Our starting design was a nanobody modelled against a bacterial DUF2000 domain-containing protein. It sat with its CDR loops and part of its framework gathered around a target loop and the neighbouring helices.

The target: MEKKCVIVIDSELPTGLIANTAAVLALTLGNRIKDIIGPNVIDGDGNIHEGITTIPFPILKSKEVNIKELRNIIGSEYPDLYLVDFSNAAQTTKNYDDYTHKIAQYTTNELKYLGIAVYGDKKKINKLTGNLPLLR

The starting nanobody: QVQLQESGGGLVQAGGSLRLSCTTSGFTGIIELMSWFRQAPGEEREFVGRILLASGSARYADSVKGRFTISRDNAKNTFYLQMNSLKTEDTAVYYCAARDSDSPGLYWGQGTQVTVSS

Predicted structure:
């Protein structure tokens, strides 16, 4: 089974928020997905460089309402895909306790999603996200 | 060590019913969801349904809606798949799977064969 990862980000966000959202989502993936980070490598001078992702990490663009719909489909019908989201509840709070309290006040549909990351079976991820353009 | 074990598979005539069981053990975290998948020969593994343990909310694939029901016996760490009005296209190996609070992925059972004859 070939694996794939995609990040889908709200294209209407300011550049800094796009970058921060992608970074936060990737951090969770890097910590939780075994073997997604490769070993250290050595350049032509013999210097060591830290390992990075072993697979492509495309960032796709969409609008918030479409990201919400995609998140809901994956959460309901694809329990075998790993899903991470980043929403207004996280973006507007400064610590994890406040985030925990704030997110509990929303239903899943009431959240405003800045982005999601999805990891798992390549065929399923292509079916779900294959019509979305790269963020340029 | 997490273990899931399916049982209750077998041969049944079309239109009949069958109840699968999934016994769970060894989870260190709180089980958040349980799901059933199935795989026919030469086919990819297919989602059947899932239940969220906190809310009891269940969702089912369109192909089994209204015919299959997931339930739980809290006292025995056992989940069930009640399969009614079985069709020959339901013939598959059925897998239970579960996620707990400590892991990003599903733990999988070994599978149980269901064969529906016409």
């Amino acid at each position: 089974m070939e694996k794939k990862c995609v990040i889908v980000i709200d294209s209407e966000l300011p550049t800094g928020l796009i970058a921060n959202t992608a970074a936060v989502l990737a951090l969770t993936l890097g910590n939780r997905i075994k073997d997604i980070i490769g070993p250290n490598v050595i350049d032509g001078d013999g210097n060591i460089h830290e390992g990075i992702t072993t697979i492509p990490f495309p960032i796709l663009k969409s609008k918030e309402v479409n990201i919400k719909e995609l998140r809901n489909i994956i959460g309901s019908e694809y329990p075998d895909l790993y899903l991470v989201d980043f929403s207004n509840a996280a973006q507007t709070t400064k610590n994890y306790d406040d985030y925990t309290h704030k997110i509990a006040q929303y239903t899943t549909n009431e959240l405003k999603y800045l982005g999601i990351a999805v990891y798992g079976d390549k065929k399923k991820i292509n079916k779900l996200t294959g019509n979305l353009p790269l963020l340029r | 060590q997490v273990q899931l074990q399916e049982s209750g598979g077998g041969l049944v005539q079309a239109g009949g019913s069958l109840r699968l069981s999934c016994t769970t053990s060894g989870f260190t975290g709180i089980i958040e969801l349980m799901s059933w998948f199935r795989q026919a020969p030469g086919e990819e593994r297919e989602f059947v349904g899932r239940i969220l343990l906190a809310s009891g909310s269940a969702r089912y694939a369109d192909s089994v809606k209204g015919r299959f029901t997931i339930s739980r016996d809290n006292a025995k760490n056992t989940f069930y798949l009640q399969m009614n009005s079985l069709k020959t296209e339901d013939t598959a190996v059925y897998y239970c799977a579960a996620r707990d609070s400590d892991s990003p992925g599903l733990y999988w059972g070994q599978g149980t064969q269901v064969t529906v004859s016409s």

Residues are numbered sequentially along each chain, not by an antibody scheme. All the structures and outcomes here were computed, and none was measured in an experiment.

At the centre lay the target's Pro79. The binder's Leu33 in CDR1, Phe37 and Phe47 in the framework, and Leu106 in CDR3 all rested against it, while Arg99 in CDR3 hydrogen-bonded to its backbone. Further out, the binder's Glu44 and Arg59 formed salt bridges with the target's Lys123 and Glu77, respectively.

## Asp102 to Glu

Changing Asp102 to Glu in CDR3 left predicted affinity about the same. Both acidic side chains only grazed the target's Arg32, so the extra length added no real contact. The starting design stayed in place.

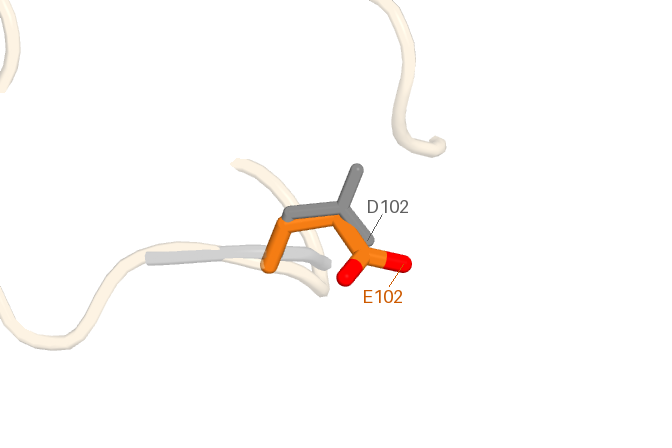
Asp102 to Glu, with the old side chain gray and the new one orange; target residues, blue in these close-ups, were too distant to draw here. Only one of the repeated predictions is pictured each time, with dashes for its possible hydrogen bonds; the description keeps to bonds found in a majority of the models.

## Arg99 to Met

With Arg99 to Met, predicted affinity was lower, and the change was dropped. Arginine had hydrogen-bonded to the backbone of the target's Pro79, whereas the mutant could not be placed reliably. Methionine's side chain cannot donate that bond, which may explain the loss.

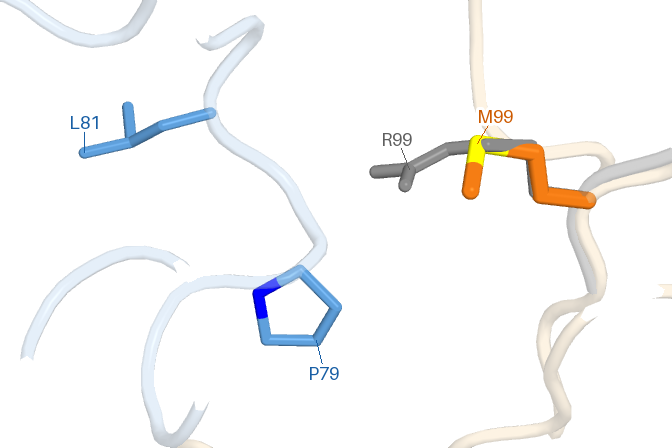
Arg99 to Met, laid onto the earlier design's pose, with the target's Pro79 and Leu81.

## Arg59 to His

Arg59 to His, in CDR2, gave higher predicted affinity. Arginine had touched and hydrogen-bonded to the target's Ser76, besides pairing with Glu77. Histidine lay against both helix residues and hydrogen-bonded to Glu77, while the binder's Arg50 gained a hydrogen bond to the target's Gly75 backbone. A closer fit apparently outweighed the lost salt bridge, and this mutant became the best design so far.

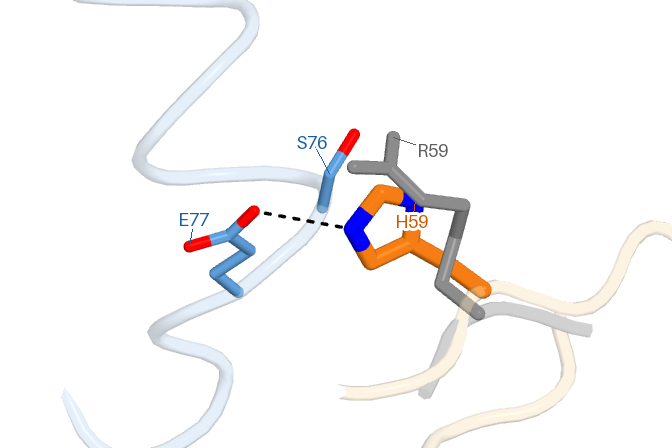
Arg59 to His beside the target's Ser76 and Glu77.

## Leu106 to Asn

Next came Leu106 to Asn, and predicted affinity was far lower than for the His59 design. Leucine had covered the target's Pro79 and Asp80, and with asparagine no dependable arrangement emerged. A shorter, polar amide was probably a poor partner for proline's nonpolar ring. Leucine stayed.

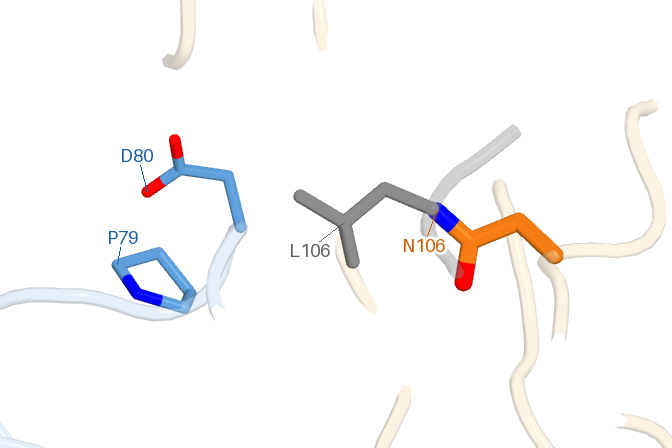
Leu106 to Asn beside the target's Pro79 and Asp80.

## Leu106 to Val

Leu106 to Val also made predicted affinity far lower and was discarded. Leucine's contacts with the target's Pro79 and Asp80 gave way to an uncertain placement. Valine is hydrophobic but shorter, which suggested that nonpolar character alone was not enough.

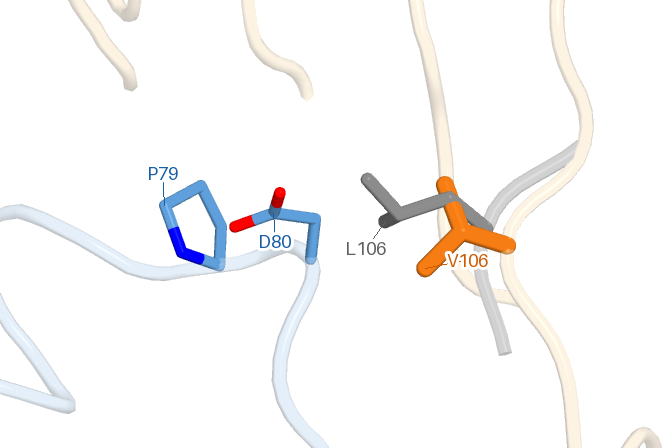
Leu106 to Val, overlaid on the earlier design's pose, with the target's Pro79 and Asp80.

## Gly105 to Glu

For Gly105 to Glu, in CDR3, predicted affinity was higher. Glycine had made no consistent target contact. Glutamate just brushed Lys3 on a target strand, and the binder's Ser35 now met the target's Pro79. Attraction between opposite charges may have helped, as may a less flexible loop. The best design so far now carried His59 and Glu105.

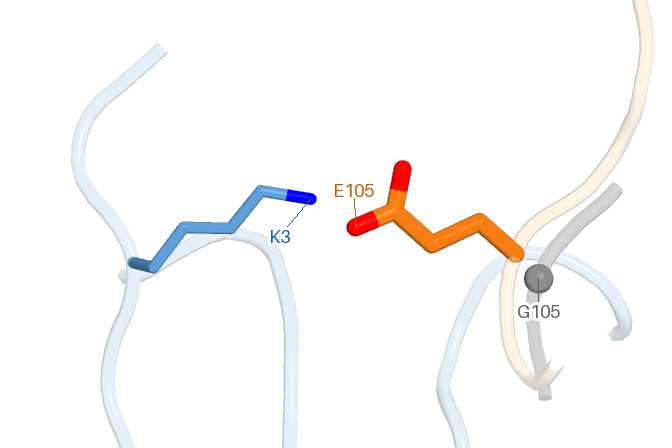
Gly105 to Glu near the target's Lys3.

## Pro104 to Phe

The next mutant, Pro104 to Phe in CDR3, had far lower predicted affinity. Proline had nestled against the target's Arg32 and Tyr82, but with phenylalanine the binder found no convincing position. The aromatic ring was perhaps too bulky for that space, and proline remained.

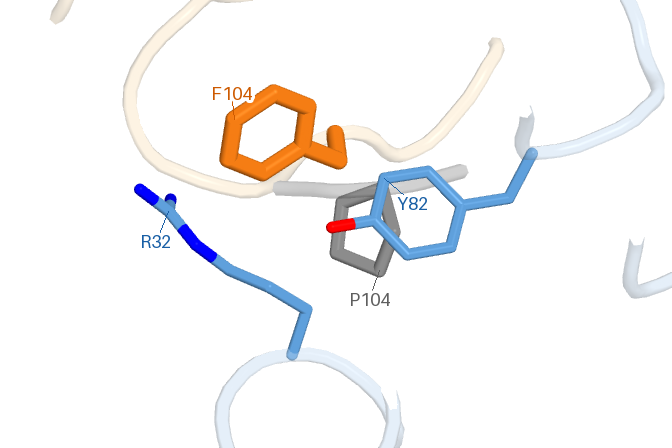
Pro104 to Phe with the target's Arg32 and Tyr82.

## His59 to Ser

After His59 to Ser, predicted affinity was essentially unchanged. Serine lost histidine's contacts with the target's Glu77, but still touched Ser76 and hydrogen-bonded to its backbone. One polar interaction seemed to stand in for another. The best design so far kept histidine.

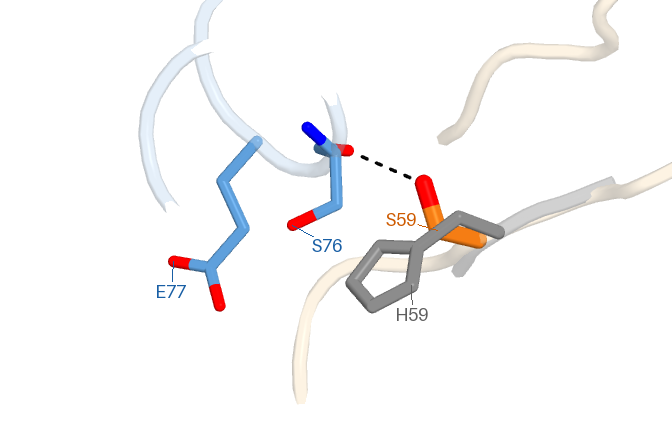
His59 to Ser with the target's Ser76 and Glu77.

## Leu106 to Ile

Changing Leu106 to Ile sent predicted affinity far lower, so leucine was retained. Its fit against the target's Pro79 and Asp80 was replaced by no trustworthy pose. Isoleucine matches leucine in size but branches closer to the backbone, so, alongside asparagine and valine, it pointed to a need for leucine's particular shape.

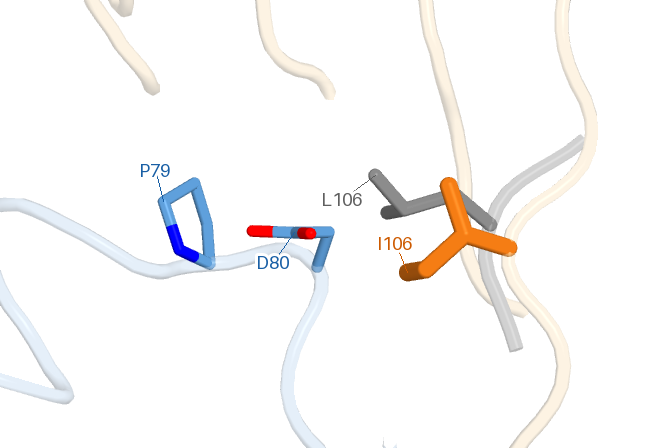
Leu106 to Ile with the target's Pro79 and Asp80.

## Arg50 to Leu

With Arg50 to Leu, in CDR2, predicted affinity was much lower. Arginine had hydrogen-bonded to the target's Gly75 backbone and leaned on Pro79, while the mutant's placement was unresolved. Leucine presumably lacked both the reach and the hydrogen-bond donor for that job. Arginine stayed.

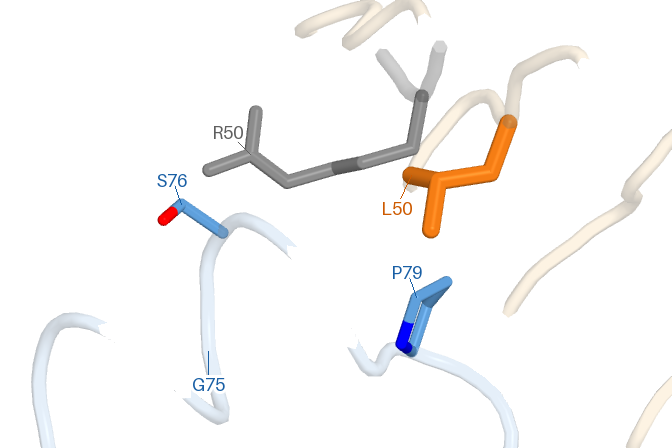
Arg50 to Leu with the target's Gly75, Ser76 and Pro79.

## Ser103 to Gln

Ser103 to Gln, in CDR3, made little difference to predicted affinity and was not kept. Either residue merely skimmed the target's Arg32, as one might expect at the rim of an interface.

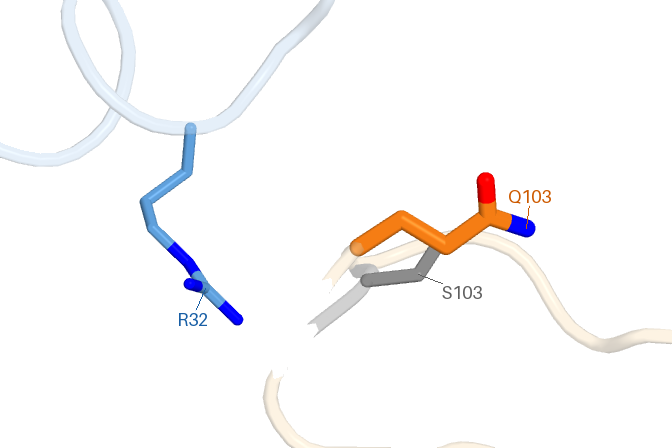
Ser103 to Gln near the target's Arg32.

## His59 to Gln

His59 to Gln gave far lower predicted affinity and was set aside. Histidine had held the target's Ser76 and Glu77, but the mutant had no reliable fit. Glutamine can form hydrogen bonds too, so polarity alone did not explain this. Its side chain, more flexible than histidine's or serine's, may have been harder to position.

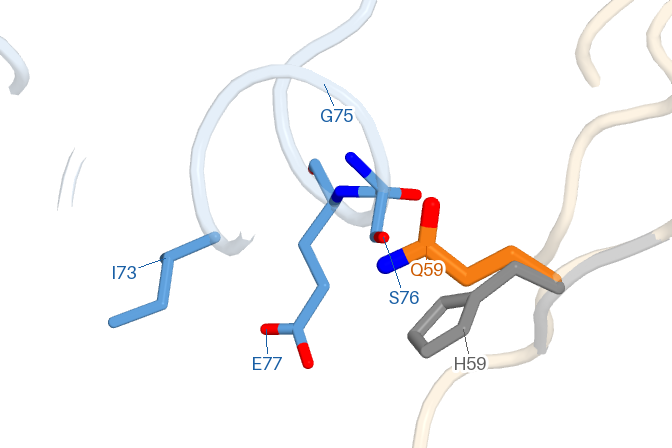
His59 to Gln, laid onto the earlier design's pose, with the target's Ile73, Gly75, Ser76 and Glu77.

## Pro104 to Val

With Pro104 to Val, predicted affinity came out higher. Valine kept proline's contacts with the target's Arg32 and Tyr82 and added Ile33 and Tyr119. A small, branched hydrophobic group apparently filled this patch more fully, without phenylalanine's bulk. Val104 joined His59 and Glu105 in the best design so far.

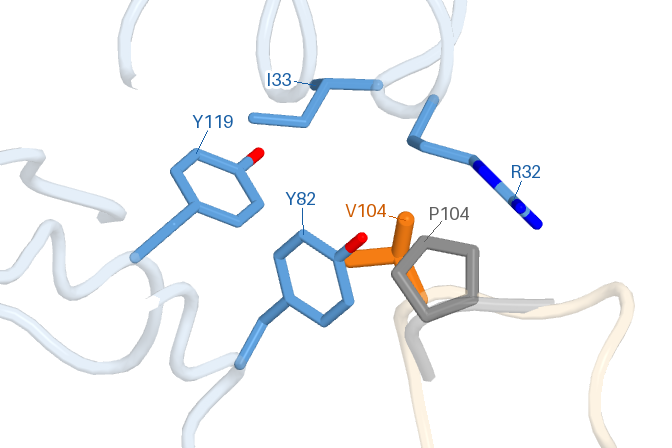
Pro104 to Val among the target's Arg32, Ile33, Tyr82 and Tyr119.

## His59 to Val

On that background, His59 to Val had lower predicted affinity. Valine still touched the target's Ser76, but both the packing and the hydrogen bond with Glu77 disappeared. Unlike serine, its side chain could offer no replacement bond, a likely reason for the difference. Histidine remained.

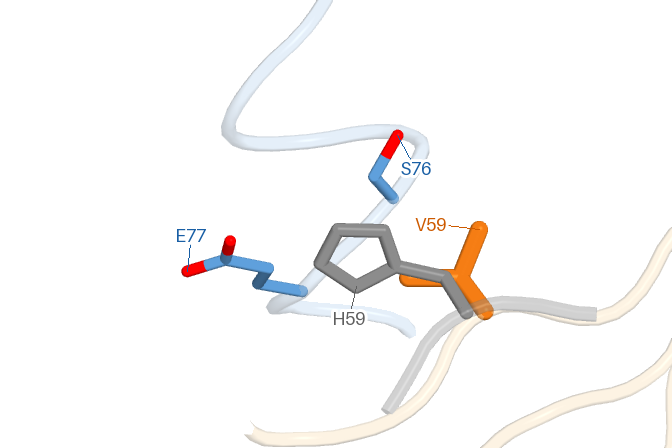
His59 to Val with the target's Ser76 and Glu77.

## His59 to Leu

His59 to Leu left predicted affinity far lower and was not carried forward. In place of histidine's contacts with the target's Ser76 and Glu77, there was no well-defined pose. Leucine is nonpolar like valine but larger, and probably suited this polar spot even less.

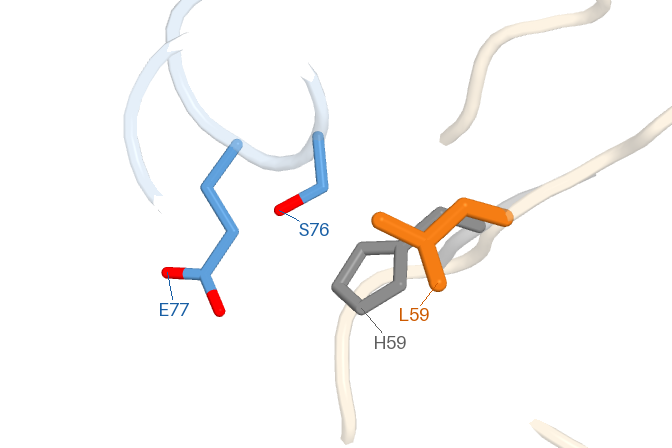
His59 to Leu beside the target's Ser76 and Glu77.

## Arg99 to Trp

For Arg99 to Trp, predicted affinity was much lower, so arginine was kept. Arginine had bonded to the target's Pro79 backbone, whereas this mutant could not be positioned with confidence. Tryptophan has a donor, but its rigid ring probably could not present it as arginine did.

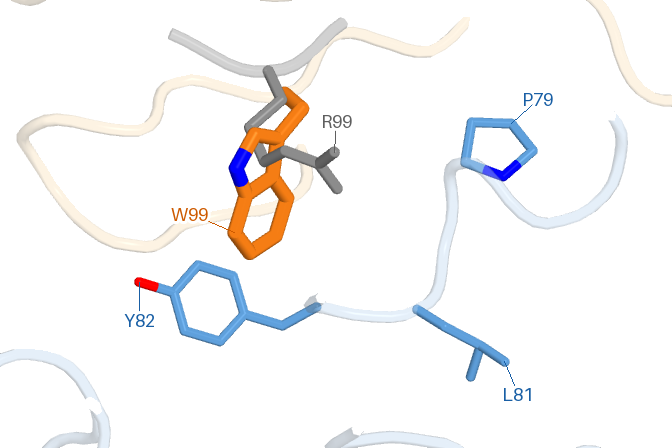
Arg99 to Trp, overlaid on the earlier design's pose, with the target's Pro79, Leu81 and Tyr82.

## The design and its target

The best design overall combined Arg59 to His, Gly105 to Glu and Pro104 to Val: QVQLQESGGGLVQAGGSLRLSCTTSGFTGIIELMSWFRQAPGEEREFVGRILLASGSAHYADSVKGRFTISRDNAKNTFYLQMNSLKTEDTAVYYCAARDSDSVELYWGQGTQVTVSS

Its predicted affinity was far higher than the starting design's, although confidence in the modelled interface was only moderate. In this complex, the binder's Glu105 formed a salt bridge with the target's Lys3, and the backbone of the binder's Ser101 hydrogen-bonded to the target's Arg32.

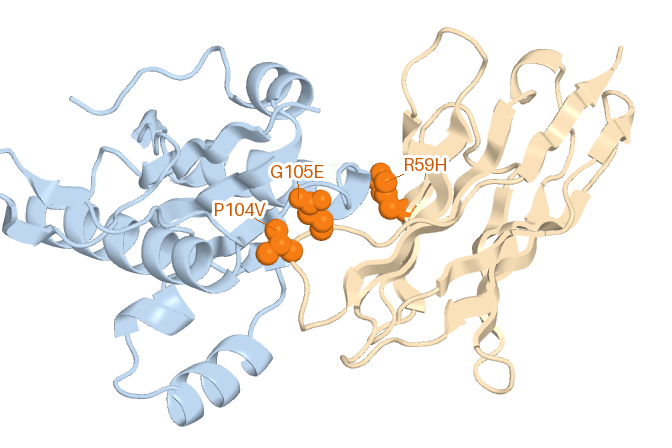
The whole final complex, with the target pale blue, the binder pale orange and the side chains that differ from the start as orange spheres.

So what did this target want? The predictions favored a binder that enclosed the target's Pro79, with leucine specifically at 106 and arginines at 50 and 99 bonding to the target's backbone. The binder's Leu33, Ser35, Phe37 and Phe47 completed that enclosure, and Glu44 supplied a salt bridge, though none of these was varied.

Around that core, the predictions favored a compact hydrogen-bonding residue at binder position 59, either histidine or serine, a small hydrophobic valine at 104, and glutamate at 105 facing the target's Lys3. Positions 102 and 103 were indifferent to the changes tried. The predictions argued against nonpolar or long, flexible side chains at 59, aromatic bulk at 104, giving up either backbone-binding arginine, and even conservative replacements of Leu106.